A binder at this site has to satisfy two kinds of chemistry at once: a short helix and loop offer small nonpolar surfaces, while a neighbouring strand presents backbone groups that need hydrogen-bond partners, flanked by hydrophobic and acidic side chains. The target is the GST N-terminal domain of the glutathione S-transferase-like protein gedE from Aspergillus terreus, and the binder is a 119-residue nanobody. All structures and changes in binding described here are computed by a model, not measured.

Target: LLPIKVWGQGGPNPPRVAIILEELGLPYEFMPIQLSQVKEPEYLAINPNGRLPAIYDPNTDLTLWESGAIVEYLVERYDTAH

Starting design: QVKLQESGGGLVQPGGSLRLSCASSVPVSSYAMIGWYRQAPGKQRELVAGILRDGTPTYADSVKGRFTISRDDAKNTVFLQMNSLTTEDTAVYYCNAGLQSGSALRQYWGQGTQVTVSS

A model of the two together, with the target as the first chain:
Amino acid sequence: LLPIKVWGQGGPNPPRVAIILEELGLPYEFMPIQLSQVKEPEYLAINPNGRLPAIYDPNTDLTLWESGAIVEYLVERYDTAH
Amino acid sequence: QVKLQESGGGLVQPGGSLRLSCASSVPVSSYAMIGWYRQAPGKQRELVAGILRDGTPTYADSVKGRFTISRDDAKNTVFLQMNSLTTEDTAVYYCNAGLQSGSALRQYWGQGTQVTVSS
């Protein structure tokens, strides 16, 4: 599996999306971004809603945002333990 | 299927101008954002300019005041007018668009067009 990119605010606390990725055993790359930067064009090209978090899954070529949608997508796509 | 096709690149002297075009197979007003990235040899690809769905243009700091992005909905085309070009603008320029469905986005890329600024 190619690593999933995760955009989130950097800091000492792991983002919720990263915790879910670790629980599912999925490789990921954390892409830190400041809240002051979420309305800049570079981030708006990723998430036009201008909010965190967002992911890009290179295995499906899909970009998603909103934590609930991301969690639902990851579990539905990658939770094979059930 | 979404298709993006660039045109208008070429060789130009410093101080000169070029106009790039990106023709889209779907209405350009339907994209969350459509615009231009560029990549010079040995450098990372960088955003140059884009137009949001509401028509708001945005620009990288390095091109503000020199480049103008515009959207022609009737021609289904996005333009990048590049003025006061310098050798630092030499790169392959790619049209890029994001098509949103709910909280998901898919990106589409053109093939690229070379812009070379050389005396």

Numbering runs sequentially along each chain, with no antibody scheme. At the start, the binder's CDR1, CDR2 and framework Leu47 meet the target between Pro41 and Pro48, while CDR3 runs along the target from Thr60 to Glu66. Each design is compared with the working design, the best one so far.

## Design 1: Met33Tyr

Our model suggests that Met33Tyr greatly hinders recognition of the target. The binder's Met33, in CDR1, rests against Ala45 in the target helix. Tyrosine replaces a flexible nonpolar chain with a rigid, hydroxyl-tipped ring, but the variant has no reliable pose to reveal the cause. Met33 stays.

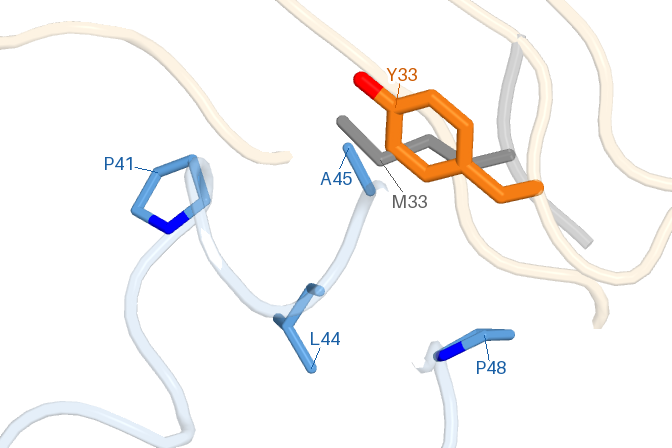
Met33Tyr near target Pro41, Leu44, Ala45 and Pro48, with the old side chain gray, the new one orange and target residues blue. Here and below, any dashes link polar atoms that lie close in one sampled model; the text goes by what most predictions agree on, which may be fewer bonds.

## Design 2: Gln100Leu, Ser103Trp, Gln107Trp

For Gln100Leu, Ser103Trp and Gln107Trp together, the predicted call is much worse. In the working design, CDR3's Gln100 and Ser103 lie against target Trp65, Ser103 also hydrogen-bonds to its backbone, and Gln107 bonds to the backbone of target Ala45. The model cannot place the variant with confidence. Trading polar groups for hydrophobic bulk may disrupt those bonds, though no single substitution can be blamed. None is kept.

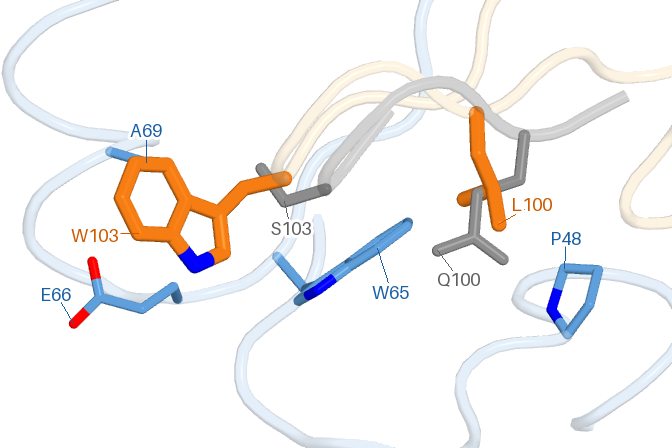
Ser103Trp and Gln100Leu with target Pro48, Trp65, Glu66 and Ala69.

## Design 3: Leu52Ile, Leu105Phe, Arg106Tyr

With Leu52Ile, Leu105Phe and Arg106Tyr in place, the binder is expected to bind far worse. Leu52 in CDR2 only grazes target Leu44, but the CDR3 pair is central. Leu105 sits among target Pro48, Thr63 and Trp65 and pairs its backbone with Thr63, while Arg106 bonds to the backbone of target Thr60 and Asp61. Aromatic rings may fit poorly here, but no dependable pose emerges. The set is dropped.

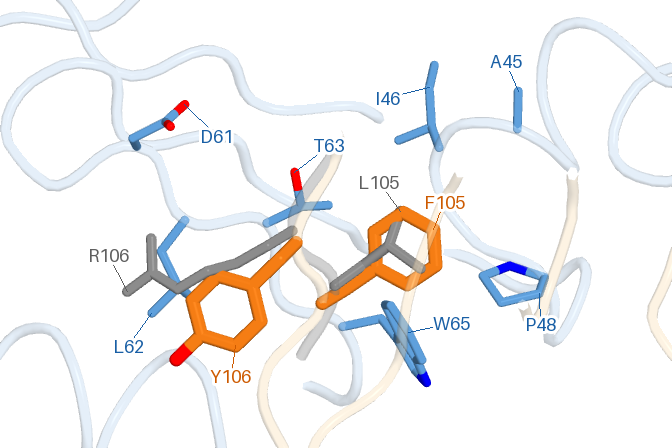
Leu105Phe and Arg106Tyr laid onto the earlier design's pose, with target Ala45, Ile46, Pro48, Asp61, Leu62, Thr63 and Trp65.

## Design 4: Leu52Ile, Leu105Phe, Arg106Lys

The Leu52Ile, Leu105Phe, Arg106Lys form is predicted to grip the target much less tightly. Lysine preserves the positive charge at binder position 106, beside target Asp61, yet the pose is again uncertain. Suspicion falls on the substitutions shared with design 3, although lysine may also be a poor stand-in for arginine's broader hydrogen-bonding group. The starting design remains the working design.

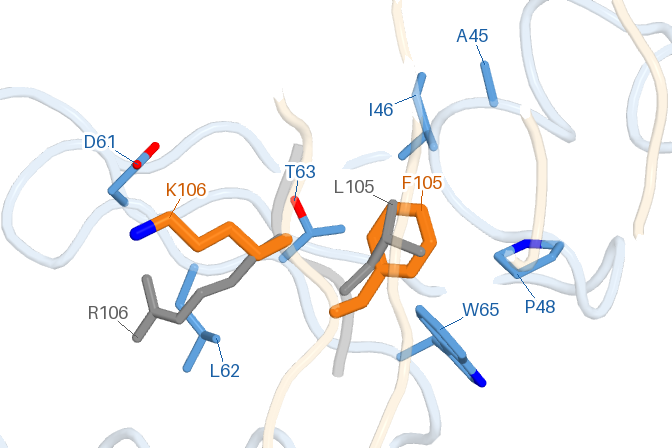
Leu105Phe and Arg106Lys laid onto the earlier design's pose, with target Ala45, Ile46, Pro48, Asp61, Leu62, Thr63 and Trp65.

## Design 5: Met33Phe, Ser101Arg, Gln107Arg

Combining Met33Phe, Ser101Arg and Gln107Arg gives a binder computed to bind more strongly than the working design. Phe33 keeps the contact with target Ala45, and CDR3 position 101 has no consistent partner before or after. Arg107 retains the bond to the target's Ala45 backbone, adds bonds to Ile46, Asp61 and Thr63, and lies against Tyr56 and Asp61. Elsewhere, binder Leu52 settles against the target helix, Leu47 leaves it, and Ser103 loses a bond to Trp65.

Arginine's reach and hydrogen-bond donors are a plausible source of the gain, but the substitutions are not separated. Accepting phenylalanine at 33 hints that tyrosine's hydroxyl was the trouble in design 1, though the backgrounds differ. All three carry forward.

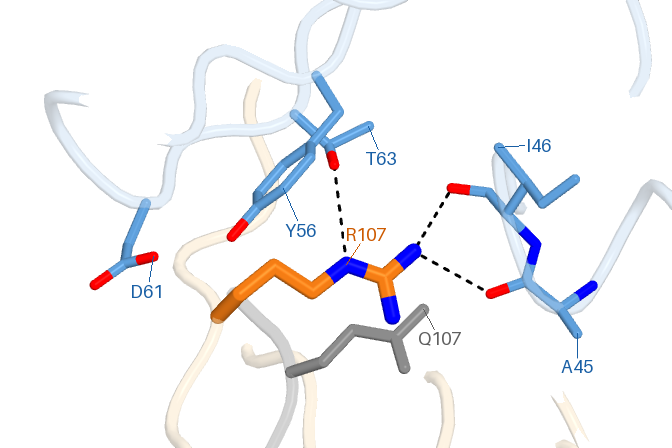
Gln107Arg with target Ala45, Ile46, Tyr56, Asp61 and Thr63.

## Design 6: Ala32Gly

The model suggests that Ala32Gly enhances recognition. Removing this CDR1 methyl group nearly abolishes its contact with target Pro48. Meanwhile, binder Leu47 returns to target Pro41, and Ser103 regains its Trp65 backbone bond and touches Glu66, at the cost of some helix contacts from binder Leu52 and Thr56. Glycine's small size or flexibility may let the binder seat better. Gly32 is kept.

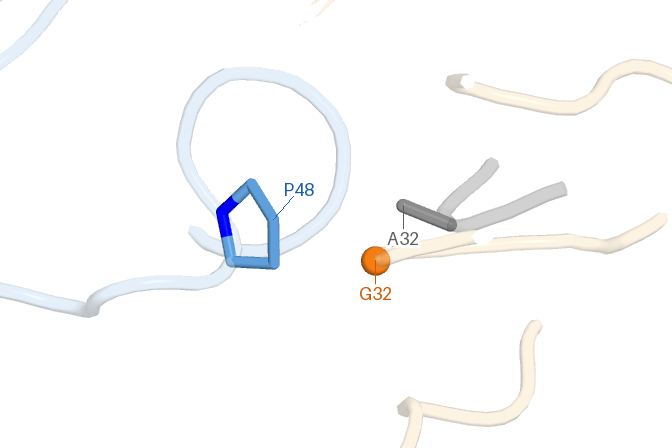
Ala32Gly beside target Pro48.

## Design 7: Thr58Gly

For Thr58Gly, the computed call is better. The binder's Thr58, in CDR2, presses on target Pro41, whereas glycine only brushes it, and framework Leu47 now reaches target Glu42. Clearing the branched side chain plausibly lets the helix approach the framework. Gly58 joins the working design.

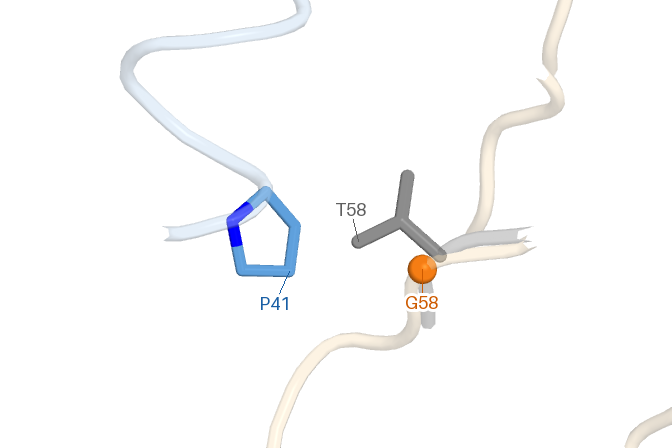
Thr58Gly beside target Pro41.

## Design 8: Tyr59Val, Ser103Gly, Leu105Met

With Tyr59Val, Ser103Gly and Leu105Met, predicted binding is far worse. CDR2 position 59 stays at the fringe of target Pro41. Gly103 and Met105 preserve backbone pairing with the target strand, but Gly103 loses serine's additional bond to Trp65 and its packing on Trp65 and Glu66, while Met105 no longer packs against Thr63. Binder Arg106 also releases the Asp61 backbone. Strand pairing seems to need side-chain support, though the blame cannot be divided. All three are discarded.

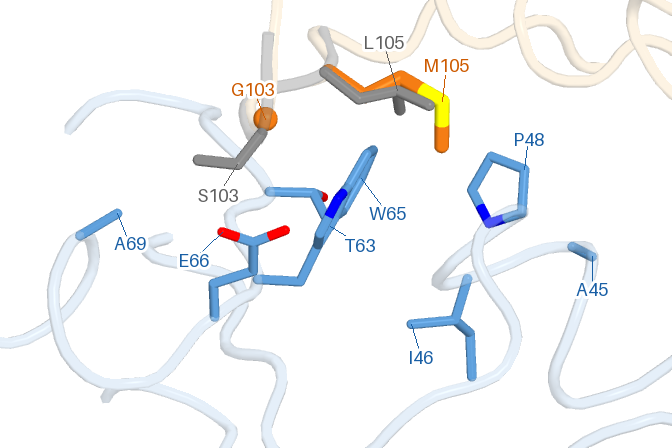
Leu105Met and Ser103Gly with target Ala45, Ile46, Pro48, Thr63, Trp65, Glu66 and Ala69.

## Design 9: Leu105Pro, Arg106Tyr, Arg107Lys

The Leu105Pro, Arg106Tyr, Arg107Lys form is modelled as holding the target far less tightly, and its placement is unresolved. Proline lacks the backbone NH that Leu105 can offer target Thr63. The other substitutions remove the arginines that bond to the target backbone at Thr60, Asp61 and Ala45. Any of these could matter, and none is kept.

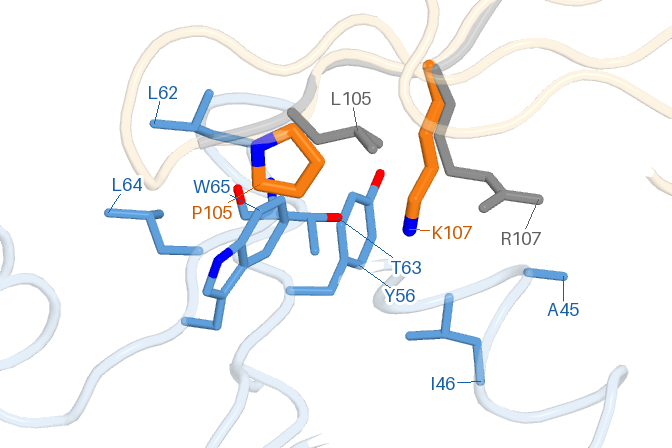
Leu105Pro and Arg107Lys laid onto the earlier design's pose, with target Ala45, Ile46, Tyr56, Leu62, Thr63, Leu64 and Trp65.

## Design 10: Ala104Ser

The Ala104Ser binder is predicted to bind more weakly than the working design. Ala104, in CDR3, lightly skims the target strand from Leu62 to Trp65. Serine makes firmer contact with Leu62, but probably pays for placing a hydroxyl against hydrocarbon with no hydrogen bond to the target in return. Ala104 stays.

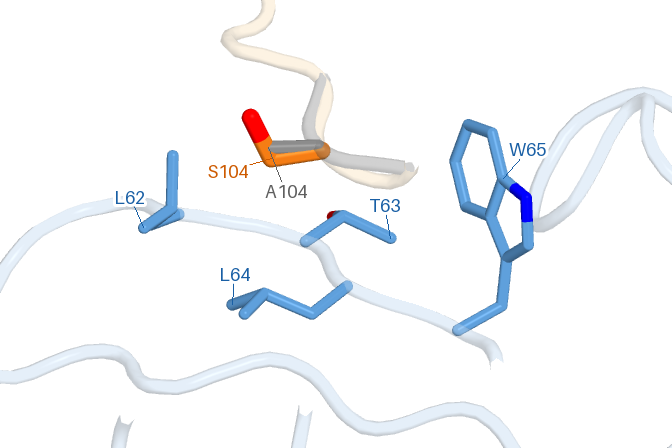
Ala104Ser with target Leu62, Thr63, Leu64 and Trp65.

## Design 11: Ala104Val

Our model suggests that Ala104Val improves recognition. Where alanine makes only glancing contact, valine packs against target Leu62 and Leu64. Binder Arg106 also exchanges its bond to the Asp61 backbone for a salt bridge with that residue. Valine is nonpolar and favors extended backbones, which likely suits this leucine-lined strand. Val104 carries forward.

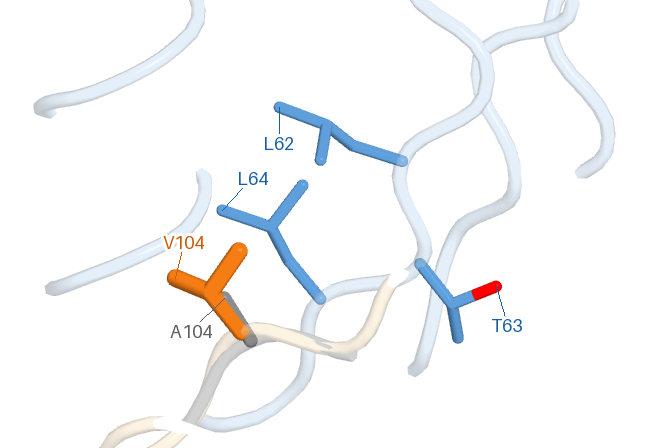
Ala104Val with target Leu62, Thr63 and Leu64.

## Design 12: Phe33Pro, Gly102Arg, Arg107Gly

For Phe33Pro, Gly102Arg and Arg107Gly, the predicted call is far worse. The binder gives up the ring that covers target Ala45 and the arginine that bonds to the Ala45 and Ile46 backbone, while adding bulk to CDR3 at the edge of Trp65. With no trustworthy pose, these effects cannot be disentangled. The working design is unchanged.

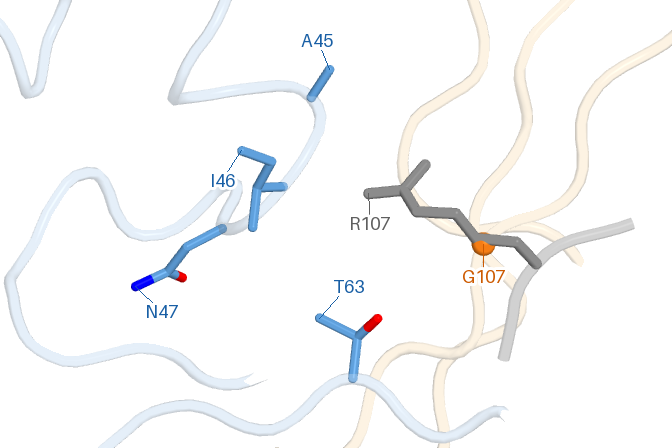
Arg107Gly with target Ala45, Ile46, Asn47 and Thr63.

## Design 13: Leu105Phe

With Leu105Phe alone, the binder is expected to bind much worse. Leucine fits among target Pro48, Thr63 and Trp65, whereas the phenylalanine variant cannot be positioned reliably. The space probably calls for leucine's particular branched shape. This substitution could by itself account for designs 3 and 4, although their background differs. Leu105 stays.

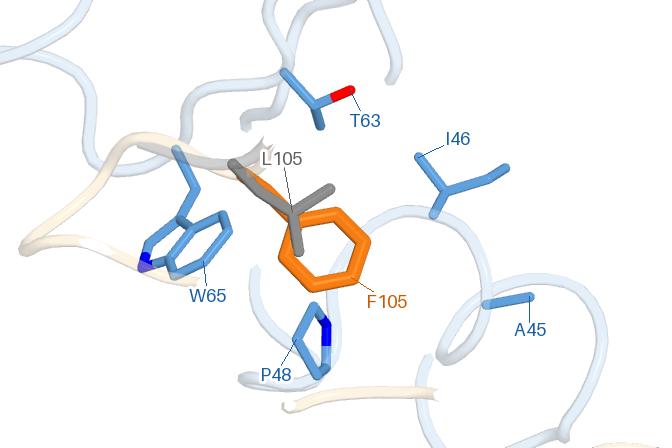
Leu105Phe with target Ala45, Ile46, Pro48, Thr63 and Trp65.

## Design 14: Arg107Tyr

The Arg107Tyr form is predicted to grip far less tightly, with no settled pose. Binder Arg107 lies against target Ile46 and bonds to the backbone of Ala45 and Ile46. Carbonyls near the end of a helix suit a flexible, positively charged donor, a role that a rigid tyrosine presumably cannot fill. Arg107 is retained.

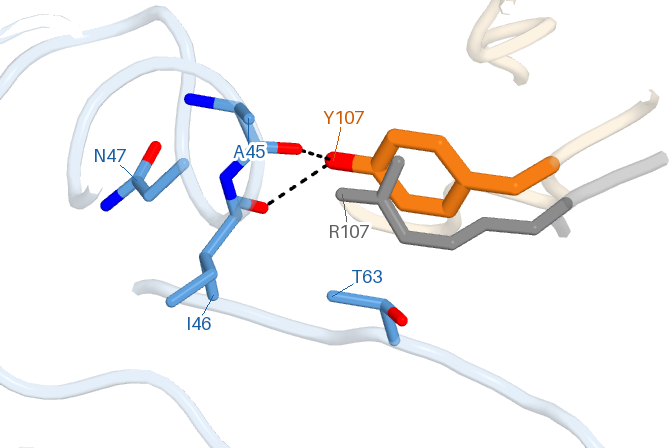
Arg107Tyr with target Ala45, Ile46, Asn47 and Thr63.

## Design 15: Tyr59Pro

The Tyr59Pro binder is computed to bind more weakly than the working design. Either residue at this CDR2 position scarcely meets target Pro41. Binder Phe33 gains contact with target Leu44, while Arg107 stops packing against Ile46. Direct contacts do not explain the loss, though proline may distort the binder's own backbone. Tyr59 stays.

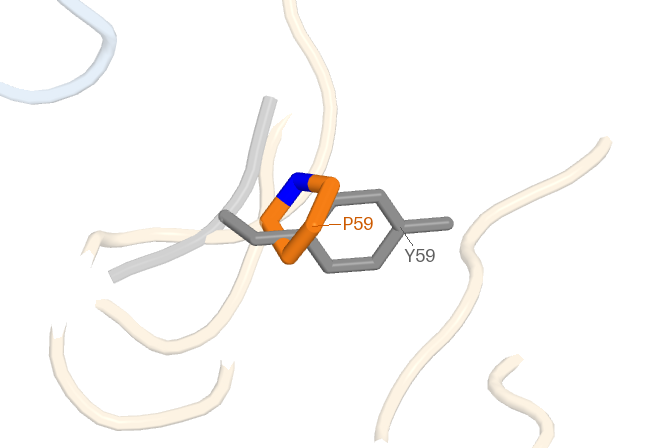
Tyr59Pro, with no target residue close enough to be drawn.

## Design 16: Val104Thr

The model suggests that Val104Thr hinders recognition. Threonine has nearly valine's shape, with a hydroxyl replacing a methyl, and it keeps contact with target Leu62 but loses Leu64. Together with the serine result, this points to a preference for nonpolar character at binder position 104. Val104 remains.

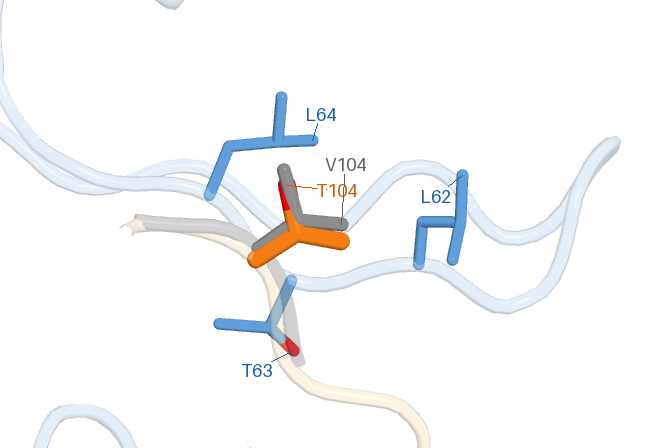
Val104Thr with target Leu62, Thr63 and Leu64.

## Design 17: Gly58Tyr

For Gly58Tyr, the computed call is much worse. The ring makes new contacts with target Pro41, Leu44 and Ala45. However, binder Leu47 loses Glu42, Arg106 loses its salt bridge with Asp61, and Arg107 loses its bond to Ile46. As with threonine, bulk here appears to hold the binder away from more valuable interactions. Gly58 is kept.

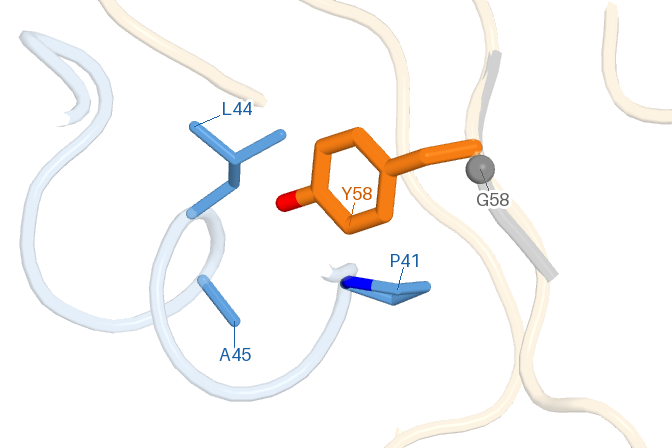
Gly58Tyr with target Pro41, Leu44 and Ala45.

## What the predictions favor

The best design overall is design 11, carrying Ala32Gly, Met33Phe, Thr58Gly, Ser101Arg, Ala104Val and Gln107Arg. Its interface is modelled with confidence, and its predicted binding is far better than that of the start.

Final design: QVKLQESGGGLVQPGGSLRLSCASSVPVSSYGFIGWYRQAPGKQRELVAGILRDGTPGYADSVKGRFTISRDDAKNTVFLQMNSLTTEDTAVYYCNAGLQRGSVLRRYWGQGTQVTVSS

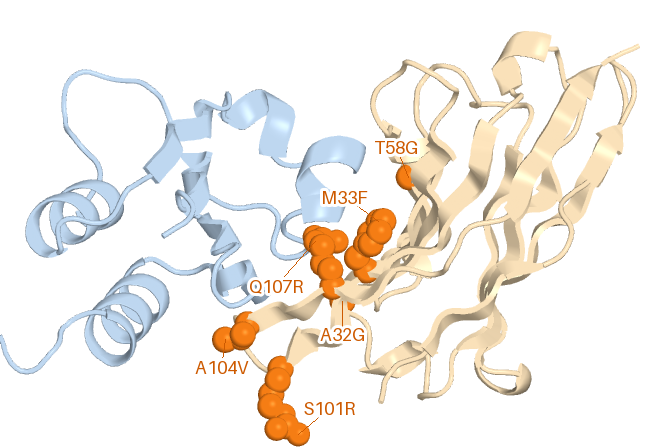
The final complex, with the target pale blue, the binder pale orange and side chains that differ from the start as orange spheres.

The predictions favor a CDR3 that pairs with the target backbone at Thr63 and Trp65, supported by closely fitted side chains. On the binder, that means a small hydrogen-bonding serine at 103, a nonpolar valine at 104 against Leu62 and Leu64, and leucine at 105 among Pro48, Thr63 and Trp65. Arg106 serves the target's Thr60 and Asp61, and Arg107 the backbone of Ala45 and Ile46. Gln100 adds contact with Trp65. Only 104, 105 and 107 in this loop are tested singly, and Arg101 has no demonstrated role.

Against the target helix and the loop after it, the model favors nonpolar contacts from binder Phe33, Leu47 and Leu52, with glycines at 32 and 58 that appear to leave room for seating. It disfavors hydroxyls at 104, aromatic rings at 105 and 107, tyrosine at 33 or 58, and proline at 59. Added contact at this site is worth pursuing only where it leaves the CDR3 hydrogen bonding and charge pairing well satisfied.